# Side-chain swaps in a minibinder against a TIGR02444 family protein

The starting design was a 66-residue helical minibinder directed at a TIGR02444 family protein from a Gammaproteobacteria bacterium.

Target sequence: MLEQTDFPTYSIALYGKGKVEESCLRLQDEYGLDVNTVLFCYWFGARHGVAGEGLWDRIDEISRQWQGRLIRPLREARRWMKHPGFEPDREQRELRESIKADEIAAELLQQRMMQEACAGFEDSSPAEAAEAARRNAEALIQRHGIAPDREIRDLLAAISSAAFS

Starting binder sequence: SDSDRDLFQRVTDLFAEFEKLKKENPEGAKEAFKKLVKVYFADLDPEESEELAEAMIRYYERRDDT

This is the structural model for those sequences.
């Protein structure tokens, strides 16, 4: 059921499995990838198959704008509010919680836009889902100029294992 | 689709409810939230509903550490 759901719900569920959170955070923080585009590889792979260059151009533009203009600024504000030596009072903690809620809302709205960009694609065979997702992840890595070294392959394999096991 | 919009709204509403639960009862918020997810997603079997609830809690809380 959760494997066949909309992209936001799929992403949340996948994120909670195995080592997916850890792997996604490493891809984000060390390699500069948007976790939403990483998870999109697996959702789109399962639902529609291999994403072509035209779709990737639209997905990357959505990610660039929402990450750059909204989500990363909110994340930086949230992270600053936990910097070493900062001892927030109740109202400052509440403000940080509000920023966190806005960051989450922005992530979910970005994911909705990414799914809406997929309108009109046909459903694909479940038997091909894992291979399609693998090819999508390879395309993502290549589009971002990242060398597919051992660590990248291990991180993507952990996500693939959680998505398709 | 209308189904996708409904699912999006459920997830969005659940995160808003989790915020309220945390403010009102910080120590009981997670258990109350798990019950709420079972209500919002009654069409899932119990194991899937529990998995989703735990995933949503972790999705929210990862930002406390990152």
């Amino acid at each position: 059921m959760l494997e066949q759901t909309d992209f936001p719900t799929y992403s949340i569920a996948l994120y909670g499995k195995g080592k997916v959170e850890e792997s996604c955070l490493r891809l984000q923080d060390e390699y500069g990838l948007d976790v939403n585009t990483v998870l999109f590889c697996y959702w789109f792979g399962a639902r529609h198959g291999v994403a072509g260059e035209g779709l990737w151009d639209r997905i990357d533009e959505i990610s660039r704008q929402w990450q750059g203009r909204l989500i990363r600024p909110l994340r930086e504000a949230r992270r600053w509010m936990k910097h070493p030596g900062f001892e927030p009072d109740r109202e400052q903690r509440e403000l940080r919680e509000s920023i966190k809620a806005d960051e989450i809302a922005a992530e979910l709205l970005q994911q909705r836009m990414m799914q809406e960009a997929c309108a009109g694609f046909e459903d694909s065979s479940p038997a091909e889902a894992a291979e399609a997702a693998r090819r999508n992840a390879e395309a993502l890595i290549q589009r971002h100029g990242i060398a597919p070294d051992r660590e990248i392959r291990d991180l993507l394999a952990a996500i693939s294992s959680a998505a398709f096991s | 689709s209308d189904s996708d919009r409904d699912l999006f709204q459920r997830v969005t509403d659940l995160f808003a409810e989790f915020e309220k639960l945390k403010k009102e009862n910080p120590e009981g918020a997670k258990e109350a939230f798990k019950k709420l997810v079972k209500v919002y997603f009654a069409d899932l079997d119990p194991e899937e509903s529990e998995e989703l609830a735990e995933a949503m809690i972790r999705y929210y809380e990862r930002r406390d550490d990152t």

The binder lay against the target through its first and third helices. From helix 1, F8, V11 and F15 met a largely hydrophobic surface that included target P8, I12, I104, L108 and L109. Helix 3 ran from the target's N-terminus past I12 and Y15, ending among charged residues such as target R78, K100 and E103.

All structures and changes in binding described here were predicted, not measured. Each mutant was built from, and compared with, the best design so far, called the working design.

## R58Y/R63M

This mutant came out far behind the starting design in the prediction. Binder Y58 replaced a salt bridge to target E21 with a hydrogen bond. Binder M63 still lay against target R78, K100 and I104 but could not form arginine's salt bridges to E103 and E107. Either swap could have been responsible.

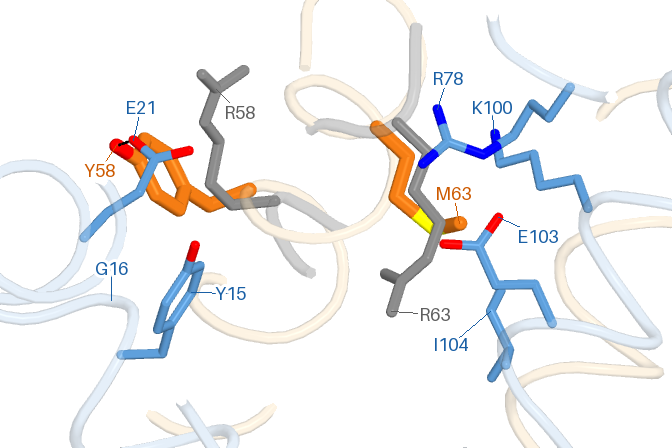
R58Y/R63M near target E21, R78, K100 and I104, with old side chains gray, new ones orange and target residues blue. Each close-up shows one of several predicted models, with close polar atoms joined by dashes; the text counts only contacts that most of the models share.

## E19P/A55P

The prediction put this pair far behind. Binder position 19 stayed at the fringe of the interface, while P55 kept alanine's contact with target I12 and added G16. The contacts explain little, but both prolines fell within helices, where their missing backbone NH probably destabilized the fold.

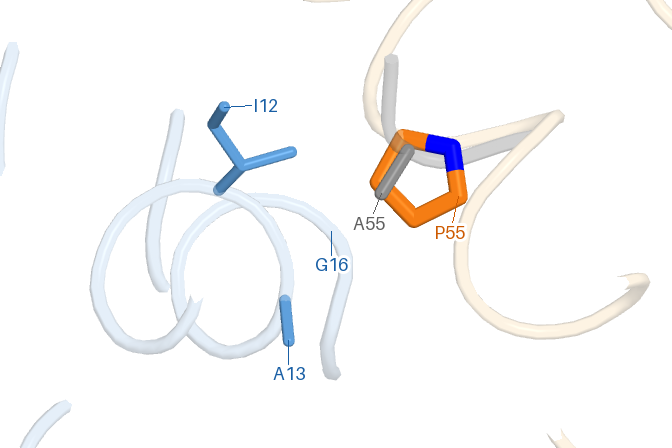
A55P beside target I12, A13 and G16.

## F8Y/L44K

These swaps also finished far behind in the prediction. Binder Y8 retained target P8, L108 and R112 but lost L109, and binder K44 let go of M1 and L2, which leucine had covered. Both swaps brought polar groups to hydrophobic contacts, a plausible cost.

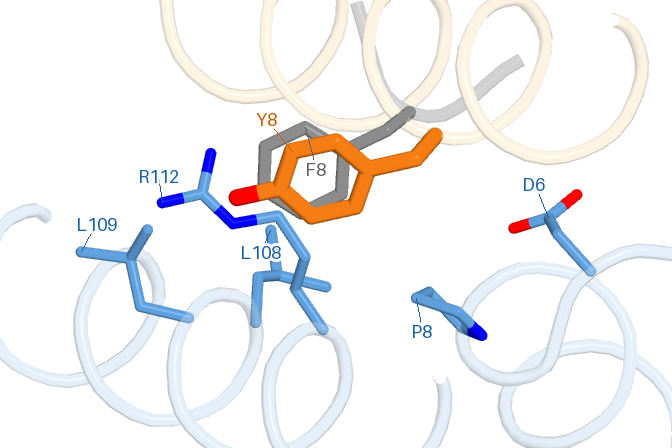
F8Y with target P8, L108, L109 and R112.

## E48V/R62H

Predicted binding fell far behind that of the working design. Binder V48 still touched target M1 but lost glutamate's hydrogen bond to its backbone, and binder L44 and L52 lost contact with target L2. Binder H62 hydrogen-bonded to target E21 instead of Y15. A looser hold on the target's N-terminus may have contributed.

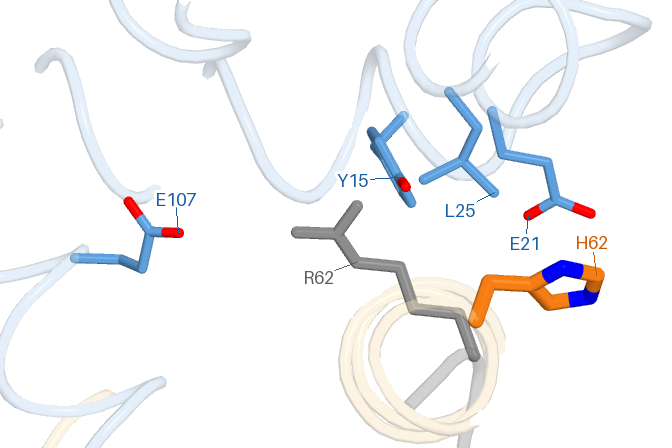
R62H near target Y15 and E21.

## L7N/T66W

This mutant came out behind in the prediction. Binder N7 exchanged leucine's contact with target D6 for a hydrogen bond to T5. At the binder's C-terminus, W66 rested against target R79 without threonine's backbone hydrogen bond. Binder F8 also lost target L109, so the cost could have arisen at either end.

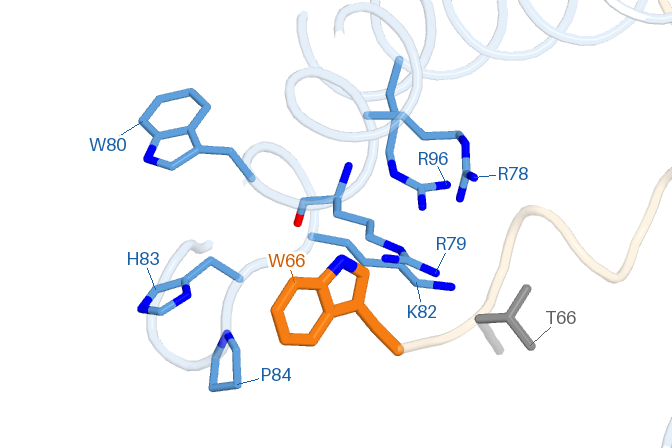
T66W near target R78, R79 and K82, with the old binder laid onto the new pose.

## F8V/R63Q

The prediction placed this combination behind. Binder V8 still reached target L108, L109 and R112, but no longer P8. Binder Q63 kept the backbone hydrogen bond to target R78 while giving up the salt bridges to E103 and E107. Both side chains were smaller and probably filled their sites less completely.

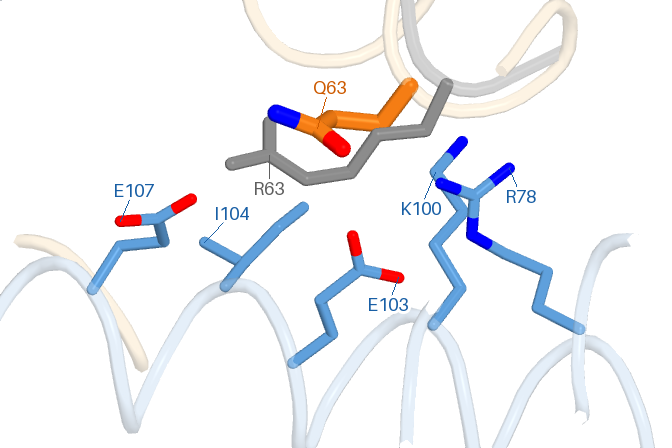
R63Q among target R78, K100, E103, I104 and E107.

## R5N/R63S

Shortening these two arginines left the mutant behind in the prediction. Binder N5 lost the salt bridge to target E116 and found no lasting replacement. Binder S63 retained only target K100 and the backbone bond to R78. Serine was presumably too short to reach I104, although its effect was not isolated.

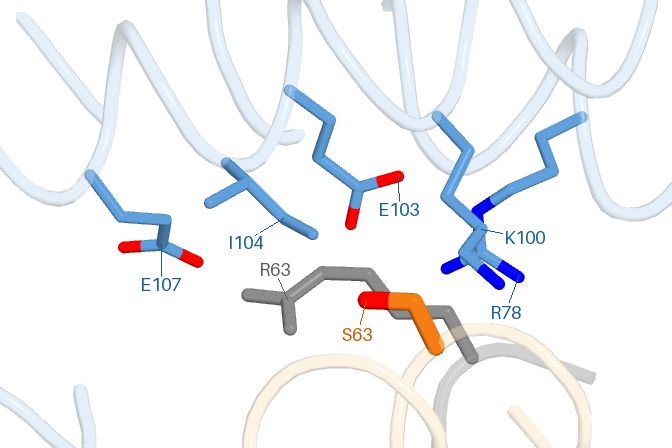
R63S with target R78, K100 and I104.

## F15A/R62Q

Here the predicted result was far behind the working design. Binder F15 had spanned target I12, I104 and L108, and alanine reached none of them. Binder Q62 preserved the hydrogen bond to target Y15, though it lost E21. Removing an aromatic ring from the hydrophobic center seemed the likelier cause.

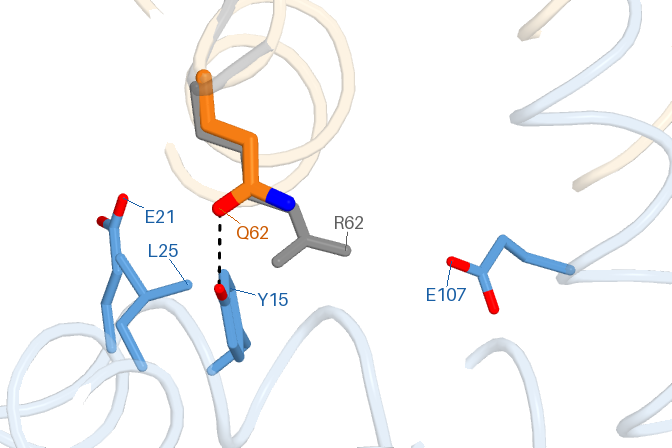
R62Q beside target Y15 and E21.

## D4H/F8Q

This pair trailed far behind in the prediction. Binder H4 maintained aspartate's hydrogen bond to target Q115. Binder Q8 gained a backbone hydrogen bond to target D6 but abandoned L108 and L109, suggesting that a polar amide was a poor substitute for a ring against these leucines.

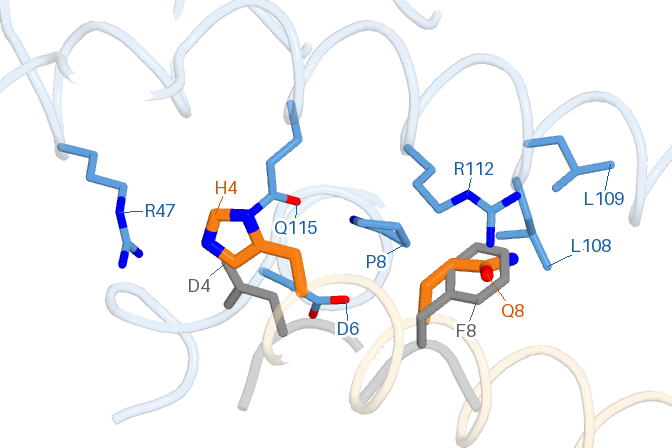
D4H/F8Q near target D6, L108, L109 and Q115.

## L7Y/R62F

The prediction put this mutant about level with the working design, which was retained. Binder Y7 touched target T5 instead of D6. Binder F62 lost the hydrogen bond to target Y15 but lay against Y15, E21 and L25. Either that bond was dispensable or the new contacts made up for it.

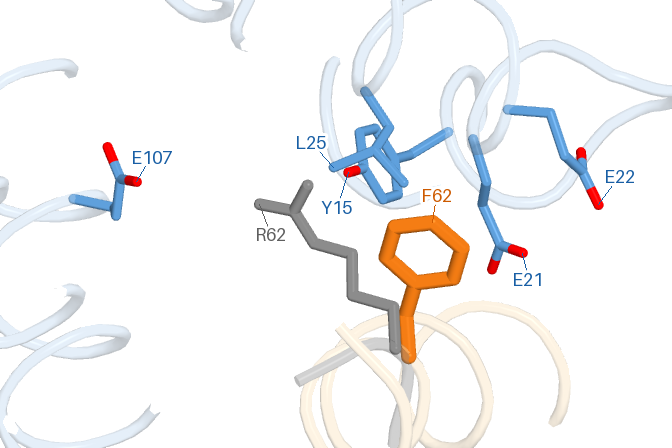
R62F with target Y15, E21 and L25.

## Y59S/Y60D

Replacing both tyrosines sent the mutant far behind in the prediction. Binder S59 no longer reached target I12, Y15 or I104. Binder D60 formed a salt bridge with target K100 but lost I104 and the hydrogen bond to E97. The new charge pairing evidently could not repay the lost aromatic contacts.

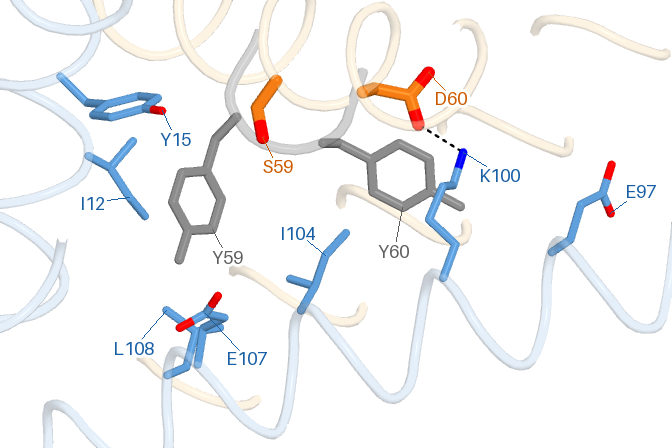
Y59S/Y60D near target I12, Y15, K100 and I104.

## E48V/Y60I

This mutant, too, came out far behind in the prediction. Binder V48 touched target L2 instead of bonding to the M1 backbone. Binder I60 kept target I104 but lost K100 and E97, so a hydrophobic side chain reproduced only part of tyrosine's role. E48V had already appeared in a mutant that fared as badly, leaving the blame unresolved.

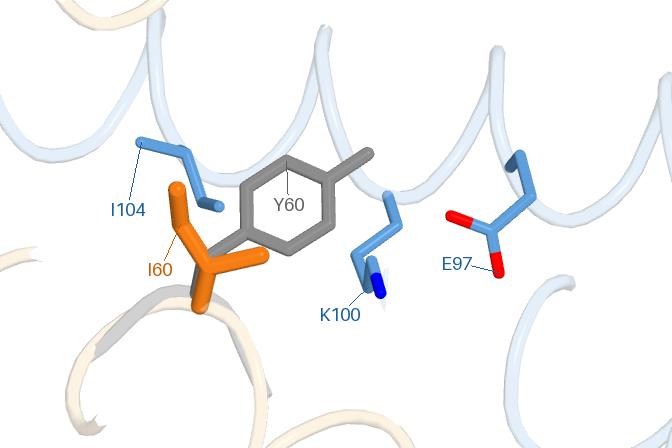
Y60I beside target E97, K100 and I104.

## V11L/E19K

These swaps came out ahead in the prediction, and the mutant became the working design. Binder V11 had touched target L108, whereas the longer leucine reached P8, T9 and I12. Binder K19 settled against target A101, which glutamate had only grazed. Fuller hydrophobic packing may have helped, as may removing a negative charge near target E97.

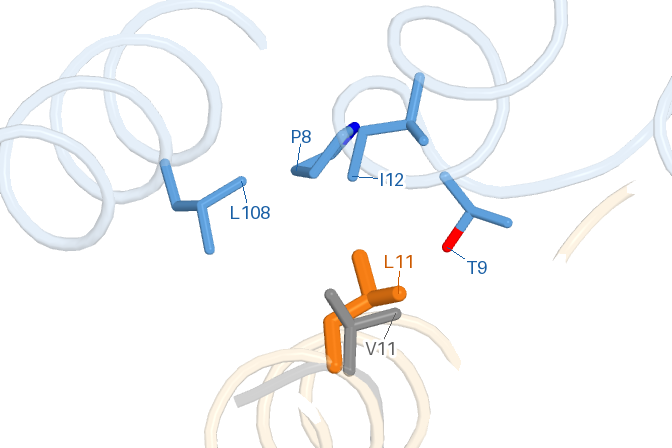
V11L with target P8, T9, I12 and L108.

## F8I/R62S

Against the new working design, this pair fell behind in the prediction. Binder I8 touched target P8 and R112 but lost L108 and L109. Binder S62 stayed near target Y15 and E21 while losing L25 and the salt bridge to E21 that arginine made in this background. Either loss could have mattered.

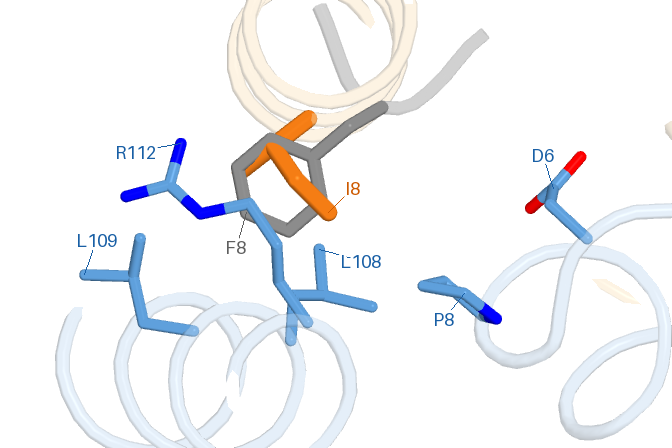
F8I near target P8, L108, L109 and R112.

## F8I/R63F

Predicted binding again came out behind. Binder I8 once more missed target L108 and L109. Binder F63 gave up the salt bridges but lay against target R78, K100, E103 and I104. The shared F8I swap was the natural suspect, since every mutant lacking F8 had lost ground.

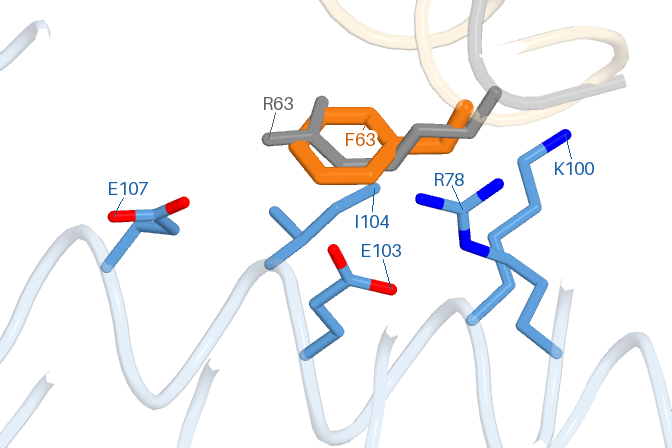
R63F among target R78, K100, E103 and I104.

## R5K/R63E

This mutant drew level in the prediction and was not carried forward. Binder K5 lost the salt bridge to target E116. Binder E63 paired with target R78 and R79, while binder R62 took over the salt bridges to E103 and E107. This rearrangement may explain why a charge reversal was tolerated in so mixed a patch.

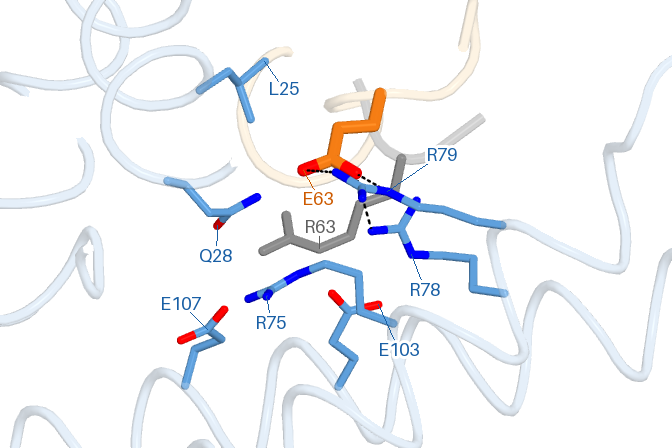
R63E with target L25, R78, R79, E103 and E107.

## R62S/R63F

Together these swaps came out ahead in the prediction and entered the working design. Binder S62 made only glancing contact with target Y15 and E21. Binder F63 lay against target I104 and the side chains of R78, K100, E103 and E107, keeping the backbone bond to R78.

Long charged side chains offer nonpolar stems that can cradle a ring, and removing two arginines may have eased repulsion from target R78. Each swap had fallen behind alongside F8I, which strengthened the case against that swap, but neither was tested alone.

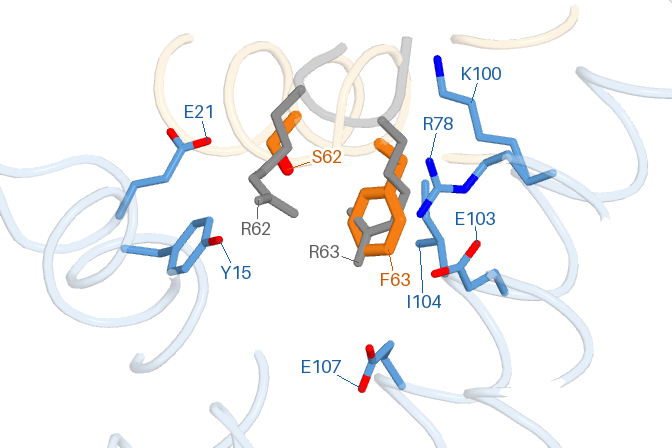
R62S/R63F with target Y15, E21, R78, K100 and I104.

## A55S/T66N

The prediction showed no clear change, so the working design stood. Binder S55 kept target I12 and added a hydrogen bond to the A13 backbone. Binder N66 reproduced threonine's contact with target L25 and its backbone bond to R79. The extra hydrogen bond brought no evident net gain.

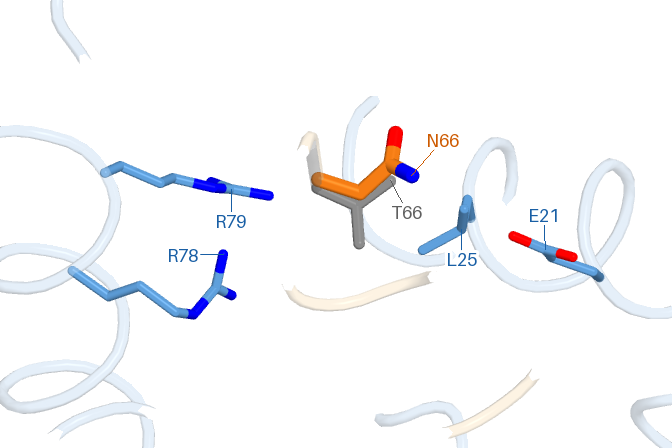
T66N beside target L25 and R79.

## K19E/R58H

This pair finished about level in the prediction and was not adopted. Binder E19 lost lysine's contacts with target E97 and A101 and placed a like charge near E97. Binder H58 hydrogen-bonded to target E21 instead of the G16 backbone. Tolerance of the reversion suggested that V11L had supplied the earlier gain, unless H58 masked a loss.

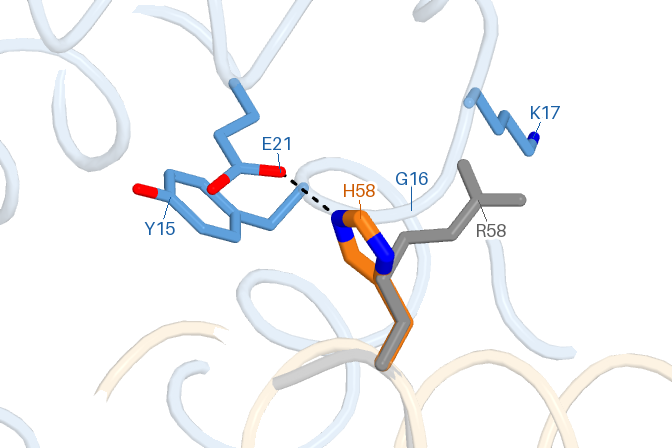
R58H near target G16 and E21.

## The final design and what the target favors

The best design overall carried V11L/E19K/R62S/R63F. It came out ahead of the starting design in the prediction, with a confidently modelled interface.

Final binder sequence: SDSDRDLFQRLTDLFAEFKKLKKENPEGAKEAFKKLVKVYFADLDPEESEELAEAMIRYYESFDDT

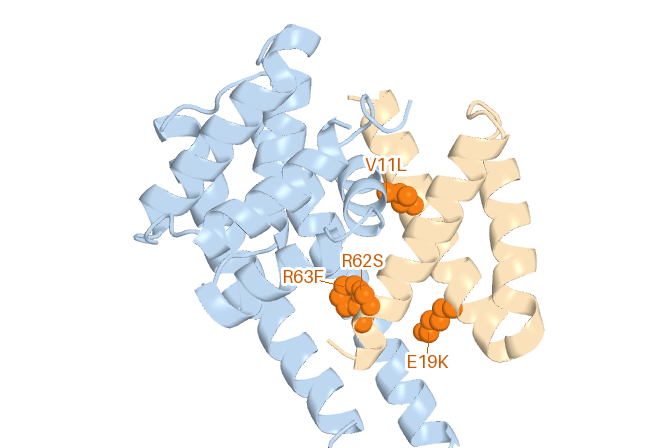
The final complex, with the target pale blue, the binder pale orange and the side chains that differ from the start as orange spheres.

The predictions favored broad hydrophobic coverage of the target, although paired swaps made each position's role an inference. The strongest case was for phenylalanine at binder position 8, against target L108, L109 and R112. Binder L11 and F15 extended that cover across target P8, I12 and I104. Tyrosine suited binder positions 59 and 60, the former meeting target I12 and Y15, the latter touching I104 while hydrogen-bonding to E97.

At the charged end, the predictions favored binder F63 together with a small S62, so arginine's salt bridges were not essential. Binder positions 5, 7, 19, 55, 58 and 66 each accepted a substitution in a mutant that stayed level. The changes to avoid were replacing F8, shrinking the other central aromatics, putting proline in the helices, and disturbing binder L44 or E48 at the target's N-terminus.